# Reading a minibinder interface on a Burkholderia immunity protein

A single cysteine, the only one in the target sequence, sits on a strand among aliphatic, aromatic and acidic side chains, with aspartates and a pair of prolines in nearby loops. This is the site of interest on immunity protein 10 of a polymorphic toxin system from Burkholderia.

Target sequence: MDFRFFADVATYTVDDGIHVVGFADRDPPISYVILQRGVEDDEQDQALGHDTYYMEVCENGVAGYGGVESVSWRGEMLNIELAPDAAWAEGLGLVTIVVRATDGLEQVKQGLAAIFSGTPTRLRVD

The starting design is a minibinder of 64 residues: RRRLPYGFYRFFYGGYVEVSEDGKTFYFISKNDKDKEVVIKADSYFEAMRIFLENYEEYKKLLQ

Backbone model:
């Protein structure tokens, strides 16, 4: 099952010690993806399960921790591949974001790197 | 009431969402004034969020 939208909004912020990357079609959004991860991430936090990223995908109630196999940003196309066994994804396997936003994209790419750092997720950002 | 983790509302609007003990009442709390909130009855966080977005212009004004 695939989900695809055009993002006119793409931002990266660090808010209250949390890396937050978001993509949305507009403000207010109809379609969006939000990725979050705590800035302070160590082995103790990992043992408690608080050290991985969180992903939330639009209004259909699909959100959870972990489960991203790959993130590939090539040109304007951002493809997020979800693991088949990510139960929280409820059969969602691929999210494709056509990033039409033009400002701040280098920061957004940095945010993606921070979110997936040290995880098994394959990250390729042009 | 308990505070929900991060998500769409915190990301776009900087405020907090709390939920009642029975999980059926959601409080979308203003970034600027913790006494300002929008109260939405829904069966889940995502349903409450959908209601918030459907009434966004009205609720945005109430939360400023």
């Amino acid at each position: 099952m695939d989900f695809r939208f055009f993002a006119d909004v793409a931002t990266y912020t660090v808010d209250d010690g949390i890396h937050v990357v978001g993509f949305a079609d507009r403000d207010p959004p109809i379609s969006y993806v939000i990725l979050q991860r705590g800035v302070e991430d160590d082995e103790q936090d990992q043992a408690l399960g608080h050290d991985t990223y969180y992903m939330e995908v639009c209004e259909n109630g699909v959100a959870g921790y972990g489960g991203v196999e790959s993130v590939s940003w090539r040109g304007e196309m951002l493809n997020i591949e979800l693991a088949p066994d990510a139960a929280w994804a409820e059969g969602l396997g691929l999210v494709t974001i056509v990033v039409r936003a033009t400002d701040g994209l280098e920061q957004v790419k940095q945010g993606l790197a921070a979110i997936f750092s040290g995880t098994p997720t394959r990250l390729r950002v042009d | 009431r308990r505070r929900l983790p991060y998500g769409f509302y915190r990301f776009f609007y900087g405020g907090y969402v709390e939920v009642s003990e029975d999980g059926k009442t959601f409080y979308f709390i203003s970034k600027n004034d913790k006494d300002k909130e929008v109260v939405i009855k829904a069966d889940s966080y995502f349903e409450a969020m959908r209601i918030f977005l459907e009434n966004y212009e009205e609720y945005k004004k109430l939360l400023q």

Every statement about binding here rests on an assessment of predicted interfaces, so structures and outcomes alike are computed, not measured. The starting design cannot be placed on the target with confidence. Each mutant is made from the best design so far and compared with it.

## 1. Y45H

Y45H, in the binder's second helix, leaves predicted binding essentially unchanged. Histidine offers a smaller, more polar ring than tyrosine, but neither version of the binder has a reliable pose, so there are no contacts to compare. The starting design stays in place.

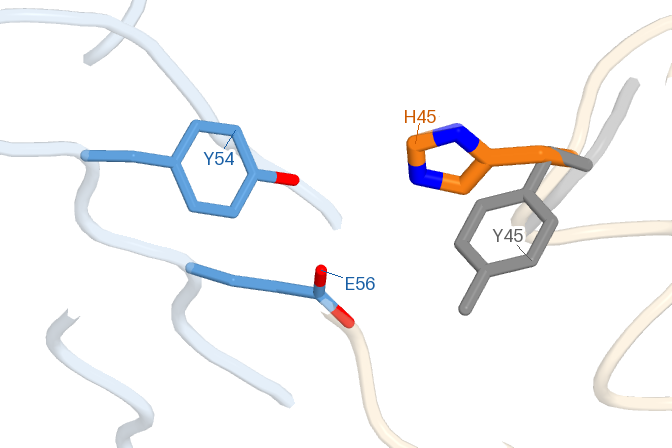
Y45H beside target Y54 and E56, with the old side chain in gray, the new one in orange and target residues in blue. These views use one predicted model apiece and draw its polar contacts as dashes; the discussion ignores those that don't recur across predictions.

## 2. Y45W

The mutant Y45W ranks about the same as the starting design. Tryptophan brings more aromatic surface to this position, yet the binder's placement remains uncertain. Neither a smaller nor a larger ring helps in this background, and Y45 is retained.

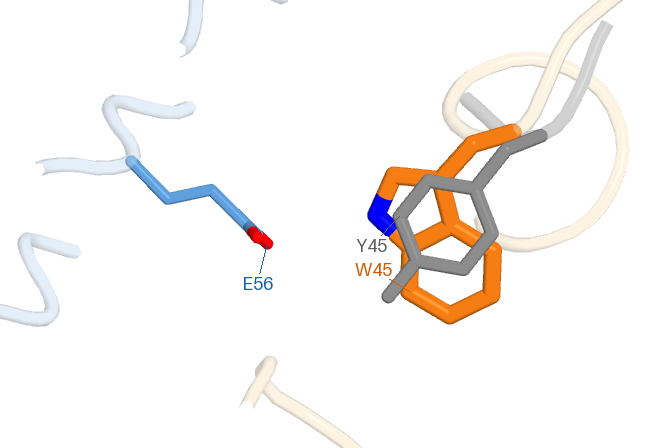
Y45W shown with target E56.

## 3. Y56H

With Y56H, further along the second helix, the modelled interaction is about as strong as before. The pose is unresolved with either ring, so no target partner can be assigned to this residue. The mutation is not kept.

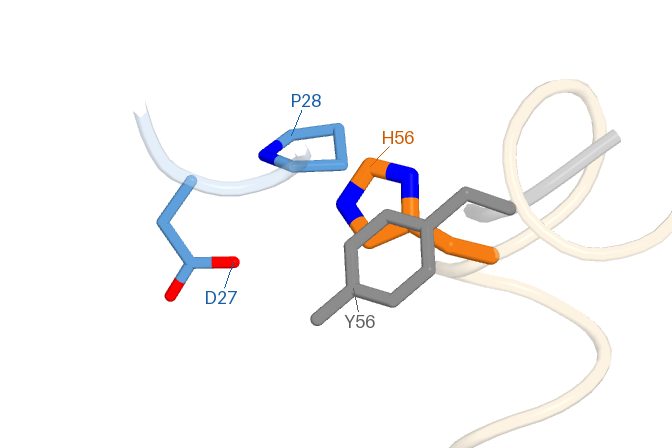
Y56H shown with target D27 and P28.

## 4. Y6D/R50M/L53A

Y6D/R50M/L53A is predicted to impair binding. It replaces an aromatic ring in the binder's opening loop with an acid, and takes a positive charge and a branched hydrophobic side chain from the second helix. Without a trustworthy pose before or after, contacts cannot explain the decline, and no single mutation can be blamed. All three are discarded.

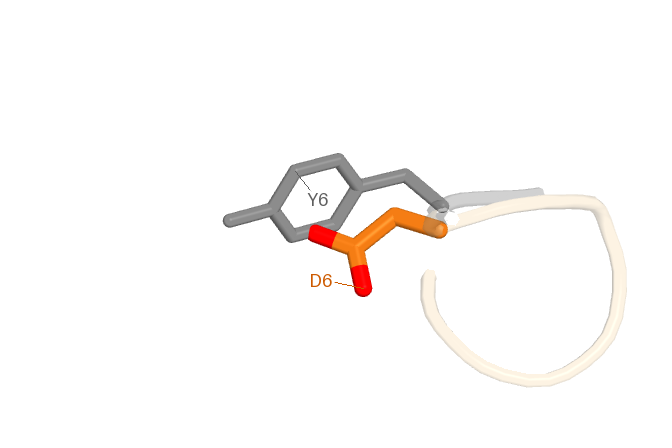
Y6D, with the old binder laid onto the new pose and no target residue close enough to draw.

## 5. Y56I

Y56I makes no appreciable difference to predicted binding. Isoleucine keeps this second-helix position hydrophobic while removing the ring and hydroxyl, but the binder still has no settled orientation. The starting design remains the best design so far.

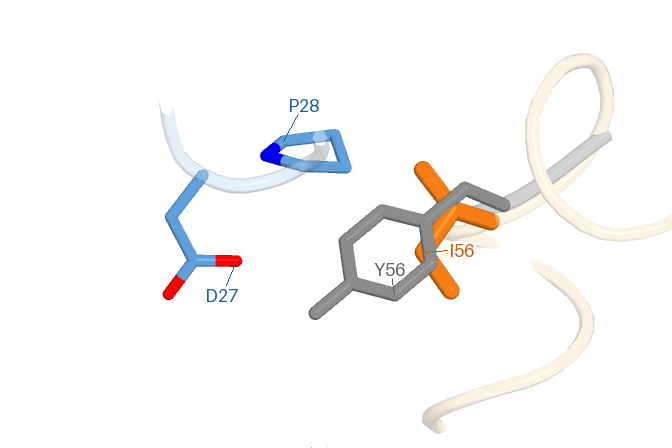
Y56I alongside target D27 and P28.

## 6. F8L

With F8L, in the first helix, the modelled interface improves. The binder now takes a well-defined pose, in which its L8 rests against target P29 and Y32. A proline ring and a tyrosine ring both offer nonpolar surface, and leucine plausibly fits against them where the bulkier phenylalanine does not. F8L is carried forward.

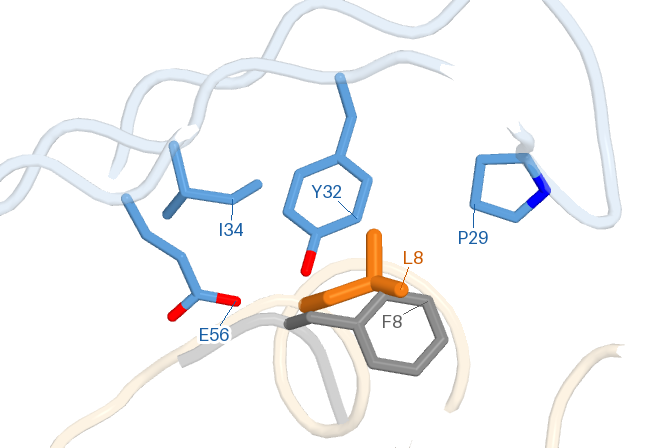
F8L among target P29, Y32, I34 and E56.

## 7. R10D

R10D, also in the first helix, reduces predicted binding. Binder R10 forms salt bridges with target D15 and D16, whereas the aspartate mutant has no dependable pose. Reversing the charge probably turns attraction to this acidic patch into repulsion. R10 stays.

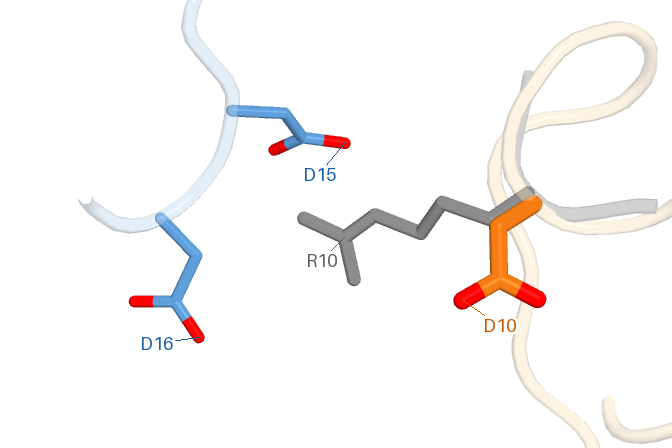
R10D shown with target D15 and D16.

## 8. Y56W

Y56W makes the modelled interaction stronger. Binder residue 56 lies against target P28 both before and after, and the broader indole may cover the proline ring more fully.

Contacts also shift elsewhere: the backbone of binder G7 gains a hydrogen bond to target Q36, and binder F12 trades contact with target D27 for I34. Some of the benefit may therefore come from a reseating of the binder. F8L/Y56W becomes the best design so far.

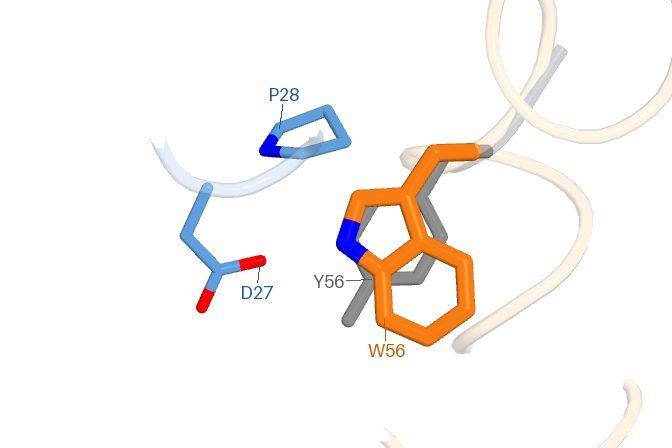
Y56W beside target D27 and P28.

## 9. F12R

The first-helix mutant F12R ranks worse. Binder F12 sits against target V9, A24 and I34, all nonpolar, and with arginine in its place the pose becomes uncertain. A reasonable inference is that this design depends on the phenyl ring to cover that hydrophobic patch, a job poorly suited to a charged side chain. The mutation is set aside.

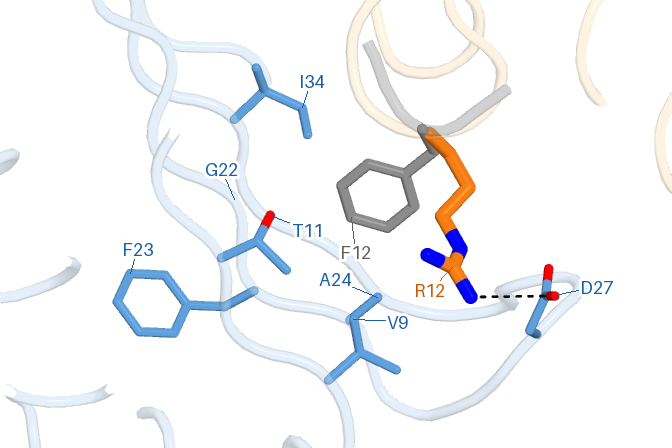
F12R with target V9, T11, G22, F23, A24, D27 and I34.

## 10. L8F/F11L/F46V

With L8F/F11L/F46V, the modelled interface deteriorates sharply. Beforehand, binder L8 meets target P29, Y32 and I34, while F11, on the same helix, meets target D15, I18, V20 and Q36. On the second helix, binder F46 lies over target E56, C58, G61, V62 and A63.

The mutant cannot be positioned reliably. L8F undoes an earlier gain and the other mutations shrink aromatic side chains, so each could contribute, though their shares cannot be separated. None is kept.

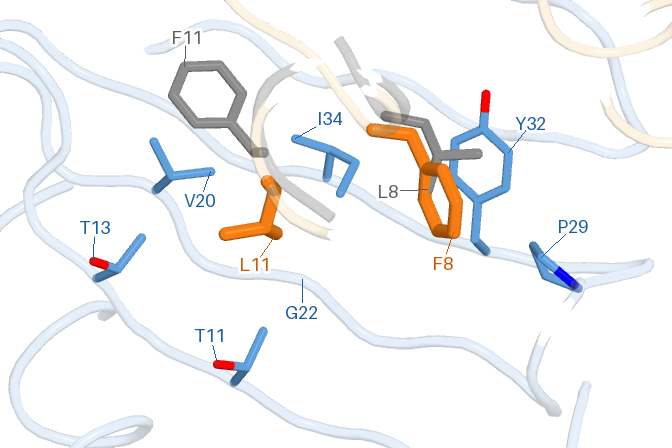
F11L and L8F with target T11, T13, V20, G22, P29, Y32 and I34.

## 11. F11W

F11W is predicted to improve binding. Where the phenylalanine touches target D15, I18, V20 and Q36, the tryptophan lies across G22, F23, A24 and I34 and hydrogen-bonds to T11. Glycine and alanine leave room on a strand surface for a broad ring, and the indole NH supplies a donor that phenylalanine lacks. Both features probably help.

Binder Y6 also gains contact with target D15 and V20, including a hydrogen bond to D15, while binder G7 loses its bond to target Q36 and binder F12 leaves target I34. The best design so far is now F8L/F11W/Y56W.

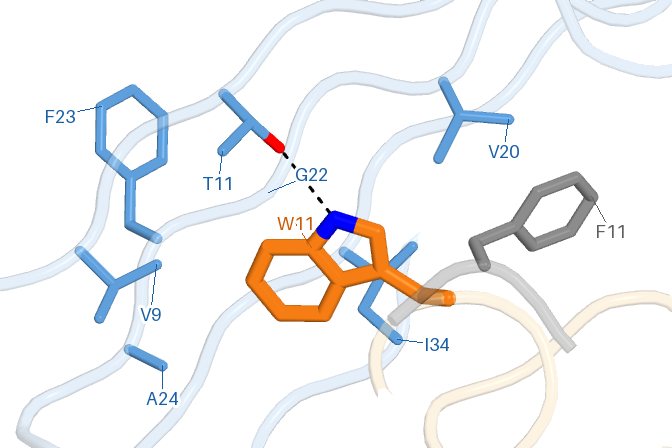
F11W with target V9, T11, V20, G22, F23, A24 and I34.

## 12. Y13F/Y45F/L53Y

Predicted binding is greatly reduced by Y13F/Y45F/L53Y. Binder Y13, in the first helix, hydrogen-bonds to target D27, and binder Y45 does the same with target E56. Without their hydroxyls, F13 has no lasting partner and F45 only grazes target Y32 and E56. Binder residue 53, which touches target P29 as leucine, adds P28 and a hydrogen bond to the P29 backbone as tyrosine.

Elsewhere, binder P5 reaches target Y54 and the L8 backbone bonds to target E56, but binder F12 loses target V9 and R26, and W56 loses P28. The missing hydroxyl bonds are a likely cost, and Y53 may also displace W56, though neither effect is isolated. The mutant is dropped despite its new contacts.

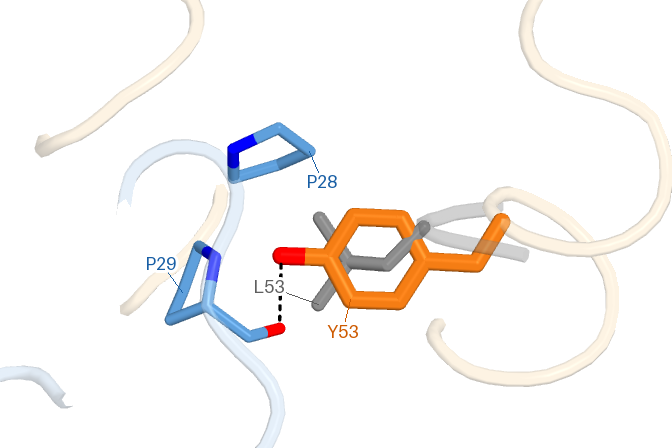
L53Y beside target P28 and P29.

## 13. R10Q/Y13H/F46Y

R10Q/Y13H/F46Y makes the modelled interaction much weaker, and no clear pose survives. Glutamine cannot reproduce the salt bridges from binder R10 to target D15 and D16. Histidine is shorter than tyrosine and may not reach target D27, while the hydroxyl added at binder position 46 may fit poorly near target C58, G61 and V62. Any of these could matter, and none of the mutations is retained.

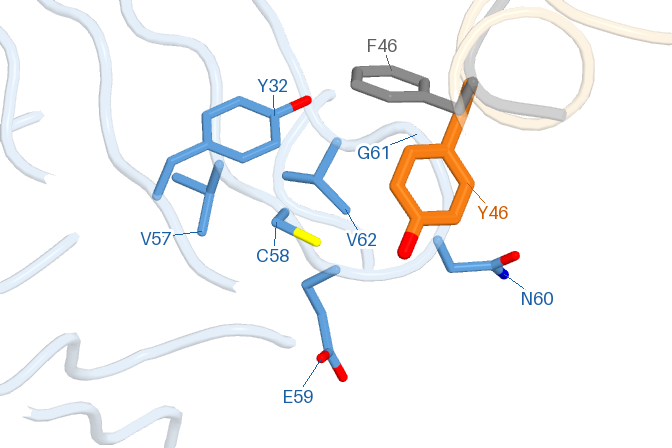
F46Y with target Y32, V57, C58, E59, N60, G61 and V62.

## 14. P5S/F12R/W56F

The mutant P5S/F12R/W56F ranks far better. In the binder's opening loop, P5 has no consistent partner, while S5 brushes target I18 and Q36. Binder F12 gives up its packing against target V9, A24, R26, D27 and P29, with R12 making only glancing contact with V9, T11 and D27. Binder F56 keeps the contact with target P28.

These local changes hardly explain so large a gain. However, binder Y6 leaves target D15 and V20 for Q36, Y54 and Y65, so removing the proline may let the loop settle against the target's tyrosines. Arginine at position 12, unfavorable on its own earlier, may be tolerated now that binder W11 covers target A24 and I34. No mutation can take sole credit, and all three are carried forward.

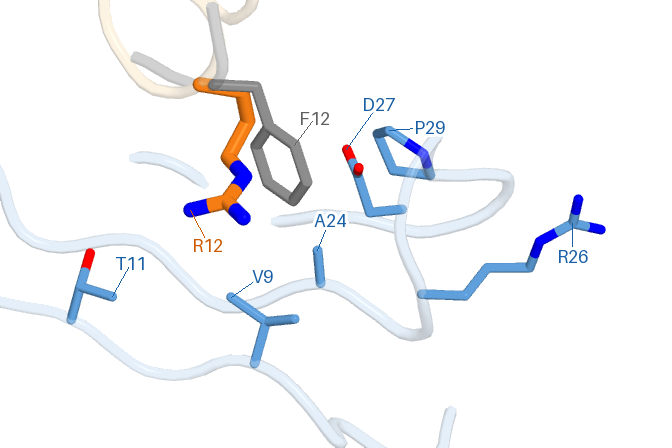
F12R with target V9, T11, A24, R26, D27 and P29.

## 15. L8R

L8R is predicted to impair binding severely. Binder L8 nestles among target P29, Y32 and I34, and the arginine mutant loses a defined placement. A long, charged side chain probably cannot be accommodated in this nonpolar spot. Together with the phenylalanine result, this suggests that both size and polarity matter here. L8 stays.

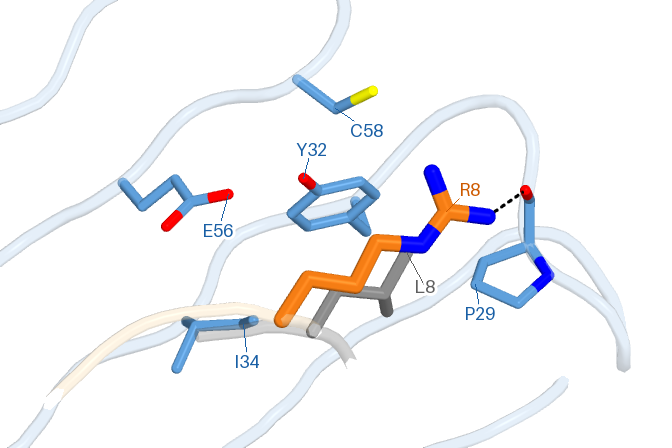
L8R among target P29, Y32, I34, E56 and C58.

## 16. R12D

With R12D, the modelled interface deteriorates greatly. Binder R12 only skims target V9, T11 and D27, yet aspartate leaves the pose in doubt. Repulsion from target D27 is one possible cause, and aspartate's poor fit to helices is another. Even a lightly engaged position can be sensitive to substitution, and R12 is kept.

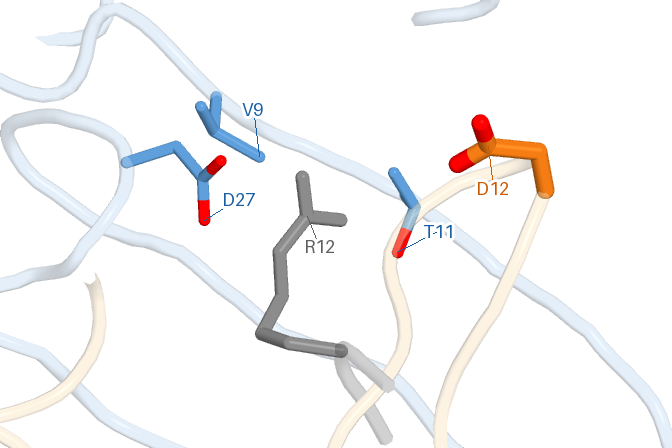
R12D, with the mutant laid onto the earlier design's pose, beside target V9, T11 and D27.

## The resulting design

The best design overall is mutant 14, which differs from the start by P5S/F8L/F11W/F12R/Y56F. It ranks far better than the starting design, and its interface is predicted with confidence.

Final sequence: RRRLSYGLYRWRYGGYVEVSEDGKTFYFISKNDKDKEVVIKADSYFEAMRIFLENFEEYKKLLQ

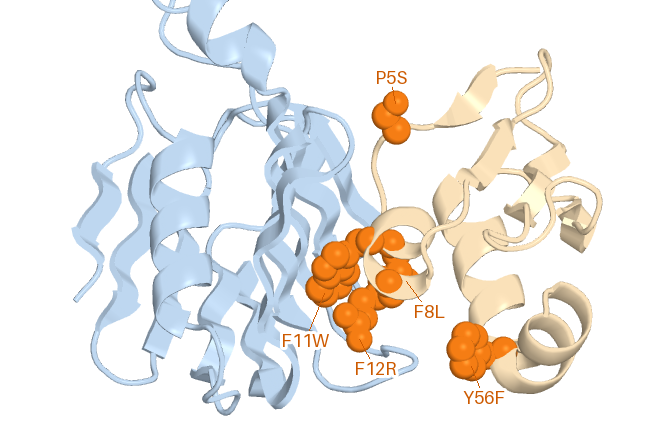
The whole final complex, with the target in pale blue, the binder in pale orange and side chains that differ from the start as orange spheres.

## What this target wants from a binder

The predictions favor a hydrophobic center with closely matched shapes. The clearest evidence, from single mutations, is for leucine at binder position 8, against target P29, Y32 and I34, and tryptophan at position 11. In the final model, that indole covers target V9, V20, G22, F23, A24 and I34 and hydrogen-bonds to T11.

Around this center, the favored design gives the target's acids polar partners. Binder R10 forms a salt bridge with target D15, while binder Y13 and Y45 hydrogen-bond to target D27 and E56, respectively. The importance of these tyrosines is inferred only from combined mutations.

Aromatic and nonpolar side chains extend the modelled interface. Binder Y6 meets target I18, Q36, Y54 and Y65, next to a backbone hydrogen bond from binder G7 to Q36. Binder F46 covers the surface around target C58, and binder L53 and F56 rest on target P29 and P28.

The predictions argue against phenylalanine or arginine at binder position 8 and aspartate at positions 10 or 12. Less directly, they discourage shrinking the rings at 11 and 46 or removing the hydroxyls at 13 and 45. Arginine at position 12 is favored only as part of a combination, so it should be judged with the rest of the binder in mind.